The site on this luciferase-like monooxygenase from Actinomycetes mixes charged, polar and nonpolar side chains across helices and a short stretch of strand. A binder must cover the nonpolar patches while compensating any polar group it takes away from water.

Target sequence: MYSRRHIDLLRVVSADVVVAEDEATARELATGYGLWVRSIRSGEGAIPFPTPDEARAHHWSAADRELVADRTQTQFVGSPAGVADQLEVLRDATGADELLITTITHDHADRVRSYELLAEEWARR

Starting nanobody: QVQLQESGGGLVQPGGSLRLSCAASGTILSVFATGWYRQAPGKERELVASIDMGGFADYAESVEGRFTISRDNVKNTLYLQMNSLKPEDTAMYYCRDFIFNSWGQGTQVTVSS

Here is the predicted structure of the unmutated complex.
């Protein structure tokens, strides 16, 4: 998100993240993201965030893949250190003064654990 | 921003191979999510292959098993290896950076006997 000229040096960039103890777990938790974005953009209203099994069962048309590609290809998914490294690169490349972090997962506990893990890692830096 | 330049297109017979290159320049070289799109005349553009920031590749069903996306972070170049080409692969091919939404100018691939 881009701030007005008066505060031209204050830039806020949004990043959607899913952090877990390791990358494989994080990718499993993030599996539903594309289908969830699709539900929002297709005009039918957001569905509950899918389980990995529900997301994997979905058949993706070329149009649906394009509809969500900008979000699925820019989501930060992985271990705390891996995601923090990538966010530092994003911050430096965009000149962001602040990163606005969002997370969504099927299970609320995983969502909370993700913010906790990232915050703990970020604080060390 | 990121600047992208495609190369490697051309005329090839069915069953042949081509390797497309996309040279990138800019400050976001070691972290990028990139993809190859194609657009045939009169058709909407289509994402055919992508590679995310973690290096995970994804492919359209129509090209899976025949196309391979890869990148070389030292050369800052994205590749698309296209094997077993078919007439329906005829299109202008573009590379795209998803972070800055930057596009190349395209390279023509024509598959014809």
């Amino acid at each position: 998100m881009y701030s007005r000229r008066h505060i031209d040096l204050l830039r806020v960039v949004s990043a959607d993240v899913v952090v877990a103890e390791d990358e494989a777990t994080a990718r499993e938790l993030a599996t539903g993201y594309g289908l969830w974005v699709r539900s929002i953009r297709s005009g039918e209203g957001a569905i509950p965030f899918p389980t990995p099994d529900e997301a994997r069962a979905h058949h993706w048309s070329a149009a649906d893949r394009e509809l969500v590609a900008d979000r699925t290809q820019t989501q930060f998914v992985g271990s705390p250190a891996g995601v923090a490294d990538q966010l530092e690169v994003l911050r430096d490349a965009t000149g962001a003064d602040e990163l606005l972090i969002t997370t969504i997962t099927h299970d609320h506990a995983d969502r909370v654990r993700s913010y906790e893990l990232l915050a703990e890692e970020w604080a060390r830096r | 921003q990121v600047q992208l330049q495609e190369s490697g297109g051309g005329l090839v017979q069915p069953g042949g191979s081509l390797r497309l290159s996309c040279a990138a320049s800019g400050t976001i070289l070691s972290v990028f999510a990139t993809g190859w799109y194609r657009q045939a005349p009169g058709k909407e553009r289509e994402l055919v292959a992508s590679i995310d920031m973690g290096g995970f590749a994804d492919y359209a069903e129509s090209v899976e098993g025949r196309f391979t996306i890869s990148r070389d972070n030292v050369k800052n170049t994205l590749y698309l290896q296209m094997n077993s080409l078919k007439p329906e692969d005829t299109a202008m091919y573009y590379c795209r950076d998803f972070i800055f939404n930057s596009w190349g100018q395209g390279t023509q691939v024509t598959v014809s006997s």

Residues are numbered sequentially along each chain, not by an antibody scheme. All structures and outcomes here are computed predictions, untested by experiment. Each round makes swaps in the nanobody and compares the result with the incumbent, the best design so far.

## Round 1

What follows from V31I in CDR1 and F100K in CDR3?

Prediction: The modelled interface deteriorates. V31 packs against target V89, a contact the larger isoleucine fails to hold. K100 hydrogen-bonds to the backbone of target A93 but gives up the ring's packing on A93 and T94. New contacts elsewhere apparently do not compensate.

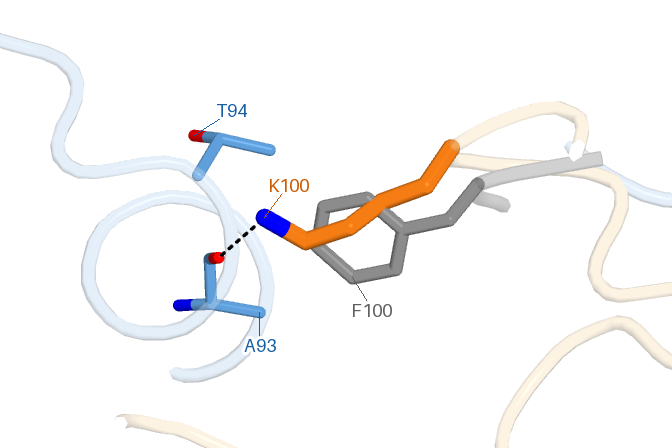
F100K beside target A93 and T94, with the old side chain gray, the new one orange and target residues blue. Throughout, dashed lines are the polar contacts of just the one model drawn; only those that persist from model to model count as bonds in the text.

## Round 2

How do I51V in CDR2 and F98A in CDR3 fare?

Prediction: The modelled interface deteriorates sharply, leaving no reliable binding position. I51 only grazes target Q73, whereas F98 lies against target A69, D70 and Q73. Alanine's methyl group probably cannot cover that helical surface.

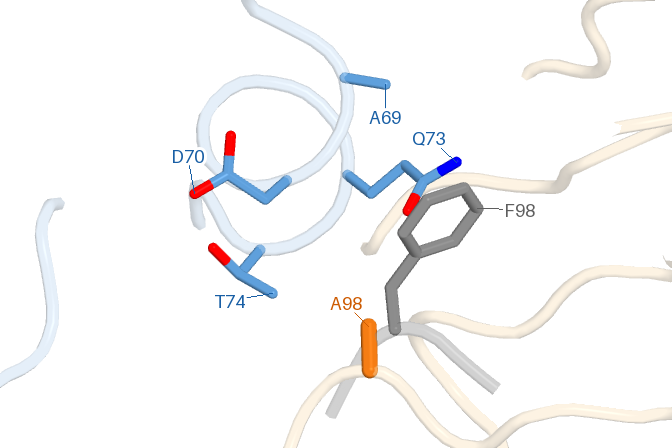
F98A with target A69, D70, Q73 and T74.

## Round 3

What about D52Y in CDR2 with F98Q?

Prediction: Deterioration is again severe, and the nanobody cannot be placed with confidence. Tyrosine lacks the charge for D52's salt bridge to target R27, and glutamine replaces a flat ring with a flexible polar chain. Either could be responsible.

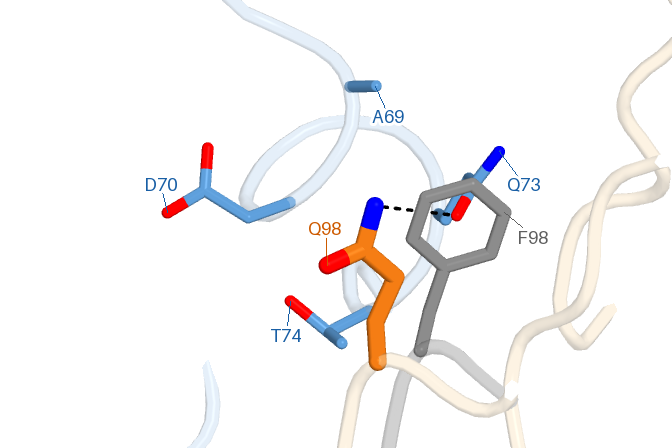
F98Q near target A69, D70, Q73 and T74.

## Round 4

What happens with Y59W in CDR2 and F98T?

Prediction: The modelled interface deteriorates greatly, with no dependable pose. Y59 merely brushes target R65, so suspicion falls on the recurring loss of F98, whose reach threonine cannot match.

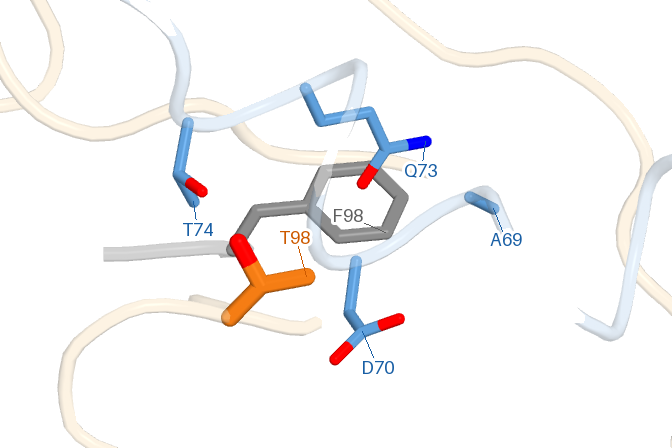
F98T alongside target A69, D70, Q73 and T74.

## Round 5

How does the incumbent respond to G54N in CDR2 and I99V in CDR3?

Prediction: The modelled interface improves, and this design becomes the incumbent. G54 makes only glancing contact with target R27 and Q86. N54 hydrogen-bonds to the backbone of target Q75 and V77 and packs on F76 and V77. An amide can both donate and accept hydrogen bonds, which suits exposed backbone. Binder M53 also gains a backbone-to-backbone bond with target Q73.

V99 touches target T74 more lightly than I99, while binder D52 trades its salt bridge for packing on target Q73, and binder F100 loses target A93. N54 is the likelier source of the gain, though it is not isolated.

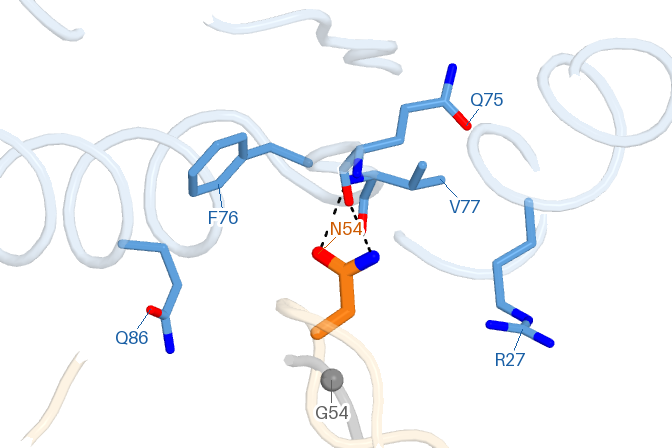
G54N with target R27, Q75, F76, V77 and Q86.

## Round 6

What comes of A33T in CDR1 with F98N?

Prediction: The modelled interface deteriorates badly, and no credible pose emerges. Both original residues pack on target Q73. Threonine may crowd that spot, while asparagine offers much less surface than the ring.

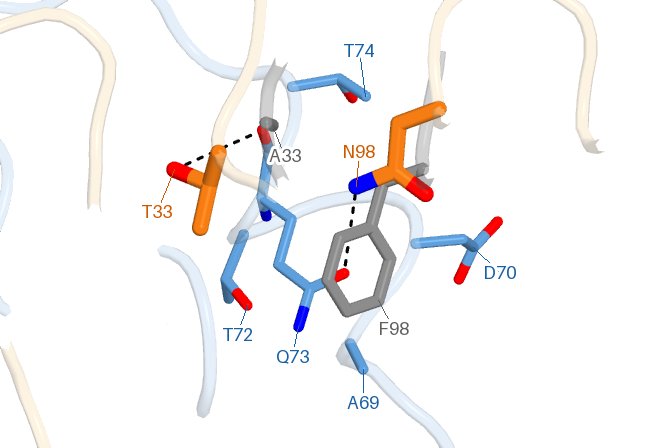
F98N and A33T near target A69, D70, T72, Q73 and T74.

## Round 7

What if D52N accompanies V99I, which restores the original isoleucine?

Prediction: The modelled interface deteriorates. N52 packs on target Q73 just as D52 does, and I99 meets target T74 and L90 more fully than valine. The contacts do not explain the decline, though losing a negative charge near target R27 might contribute.

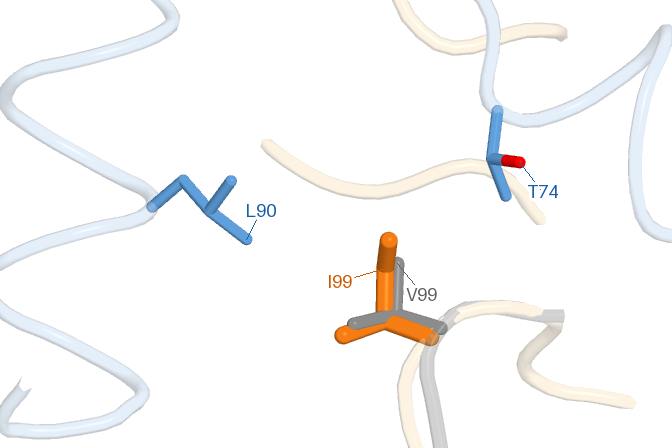
V99I beside target T74 and L90.

## Round 8

How do two leucines, M53L in CDR2 and F100L, perform?

Prediction: A large deterioration follows. L53 still packs on target T74 and F76, and its backbone bonds to target Q86, but the backbone pairing with target Q73 disappears. L100 scarcely reaches target T94, where the ring rests. Both losses plausibly matter.

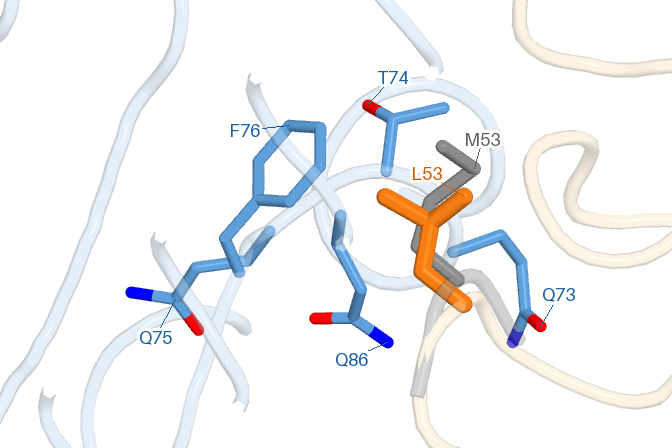
M53L with target Q73, T74, Q75, F76 and Q86.

## Round 9

What is the effect of I28G in CDR1 and A57L in CDR2?

Prediction: The modelled interface improves, and both swaps are carried forward. Neither position steadily touches the target before or after, although binder F100 regains target A93. Altered loop shape is a possible reason, but the contacts cannot establish it.

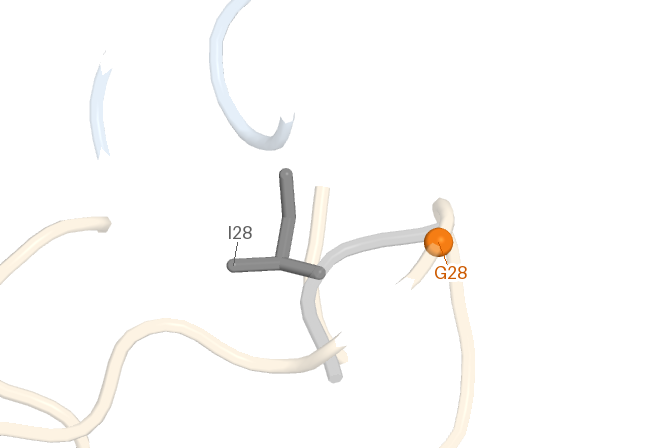
I28G, with the old binder laid onto the new pose and no target residue close enough to draw.

## Round 10

How does I51L fare alongside F98D?

Prediction: The modelled interface deteriorates steeply, and the docking becomes uncertain. I51 has only its faint contact with target Q73 to lose. D98 removes the ring from target A69 and Q73 and may bring a repulsive charge near target D70.

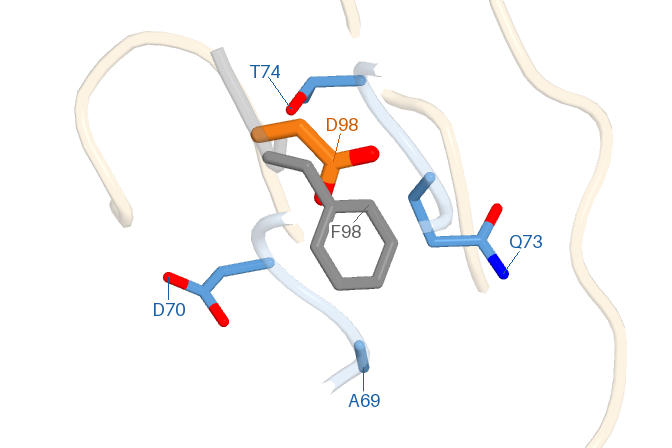
F98D laid onto the earlier design's pose, with target A69, D70, Q73 and T74.

## Round 11

What do L29V in CDR1 and F56I in CDR2 change?

Prediction: The modelled interface holds about level, and the incumbent stays. V29 drops a marginal contact with target A93, and I56 lacks F56's packing on target R27. Aromatic rings often pair well with arginine, but this contact appears dispensable.

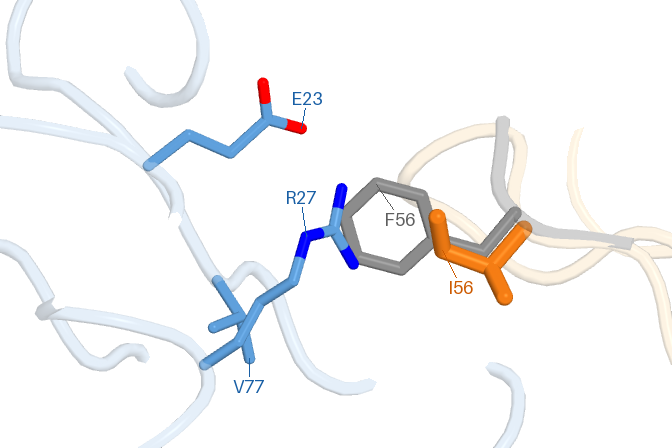
F56I near target E23, R27 and V77.

## Round 12

What results from T27Y in CDR1 and N54K?

Prediction: The modelled interface deteriorates markedly. Y27 newly reaches target A93, while binder F100 loses it. K54 forms a salt bridge with target E23 and still touches V77, but forfeits the hydrogen bonds to the target backbone. An exposed ion pair is probably a poor exchange for those bonds.

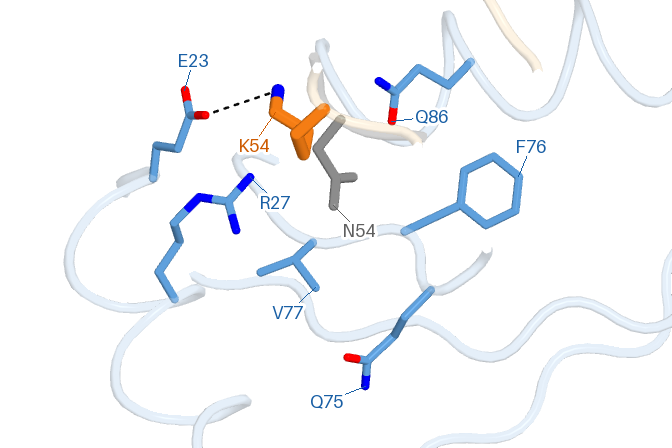
N54K with target E23, R27, Q75, F76, V77 and Q86.

## Round 13

How does the pair N54Q and F98S do?

Prediction: The deterioration is drastic, with no trustworthy placement. Glutamine's extra carbon could misalign the amide with target Q75 and V77. However, serine also removes the ring from target A69 and Q73, so Q54 cannot be judged separately.

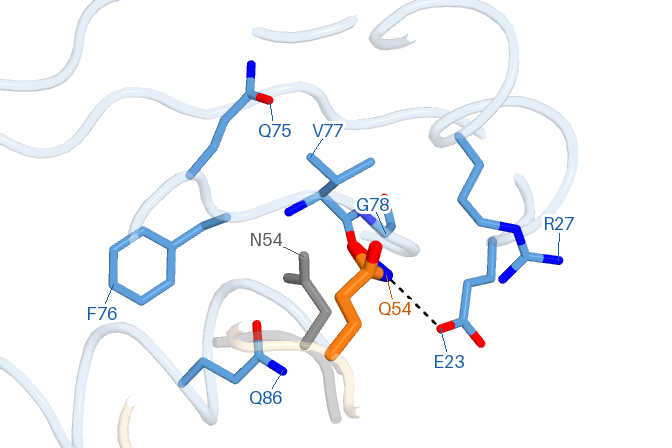
N54Q among target E23, R27, Q75, F76, V77, G78 and Q86.

## Round 14

What about L29I with F98K?

Prediction: The modelled interface deteriorates heavily and yields no convincing pose. L29 only skims target A93. Lysine could in principle pair with target E66 or D70, but charge seems no substitute for F98's broad face.

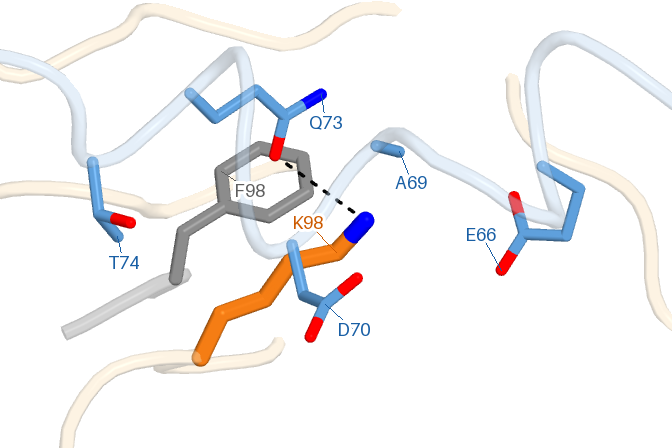
F98K near target E66, A69, D70, Q73 and T74.

## Round 15

What follows from S30I in CDR1 and V99S?

Prediction: The modelled interface deteriorates. Position 30 has no steady target contact either way. S99 still grazes target T74 but no longer L90, and binder F100 comes away from target A93 and T94. Valine may help hold its aromatic neighbour in place.

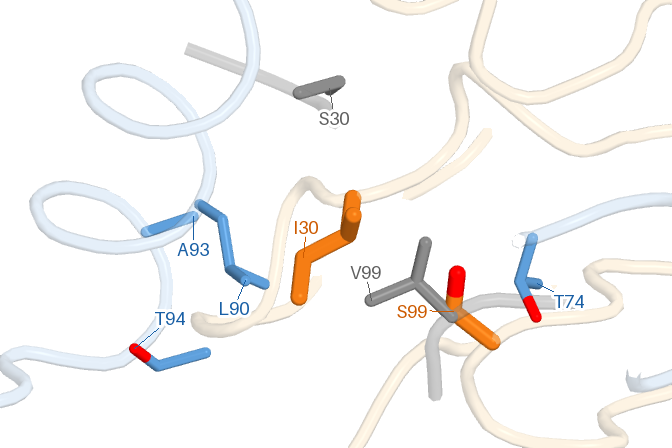
V99S and S30I with target T74, L90, A93 and T94.

## Round 16

How do F32L in CDR1 and M53I fare?

Prediction: The modelled interface improves, and both swaps are kept. L32 gains a light touch on target A93. I53 preserves methionine's packing on target T74 and F76 and the backbone's bonds to target Q73 and Q86. Its stiffer, branched side chain may steady this arrangement, but the nearly unchanged contacts leave the cause open.

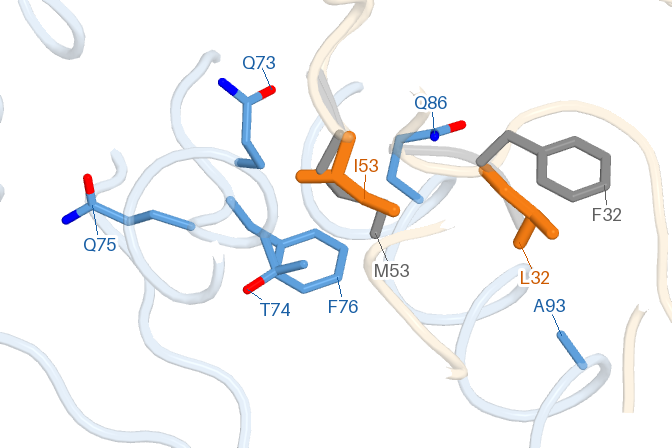
M53I and F32L with target Q73, T74, Q75, F76, Q86 and A93.

## What the target wants

The best design comes from round 16 and carries I28G, F32L, M53I, G54N, A57L and I99V. Its interface is predicted with confidence and is far better than the starting model's.

Final nanobody: QVQLQESGGGLVQPGGSLRLSCAASGTGLSVLATGWYRQAPGKERELVASIDINGFLDYAESVEGRFTISRDNVKNTLYLQMNSLKPEDTAMYYCRDFVFNSWGQGTQVTVSS

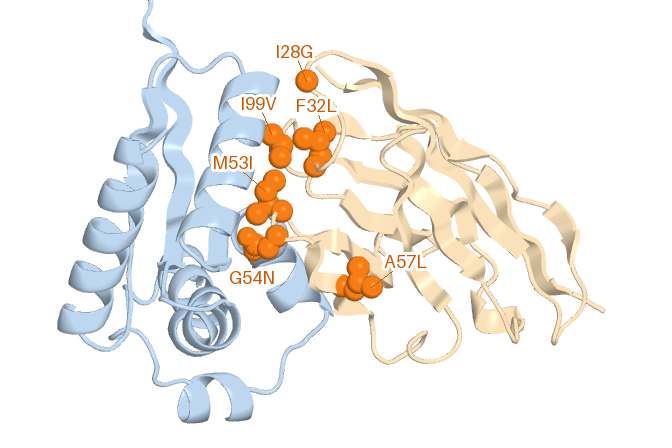
The final complex, with the target pale blue, the binder pale orange and side chains that differ from the start as orange spheres.

The predictions favor phenylalanine at binder position 98, against target A69 and Q73. Every design replacing it loses a reliable pose, although each also carries another swap. They likewise favor N54 for bonding to the backbone of target Q75 and V77, and a nonpolar residue at 53 that covers target T74 and F76 while preserving backbone pairing with Q73. Isoleucine and methionine both do so, whereas the leucine variant loses that pairing.

Around this core, the favored design keeps binder F100 on target A93 and T94, supported perhaps by V99, and small nonpolar V31 and A33 on target V89 and Q73. Its polar contacts include binder D52 with target R27, binder S50 with target Q73, and binder Y37 and R96 with target E66, though none is varied alone.

The models argue against small, polar or charged replacements for F98, and against trading ring packing at 100 or backbone hydrogen bonds at 54 for lysine's polar contacts.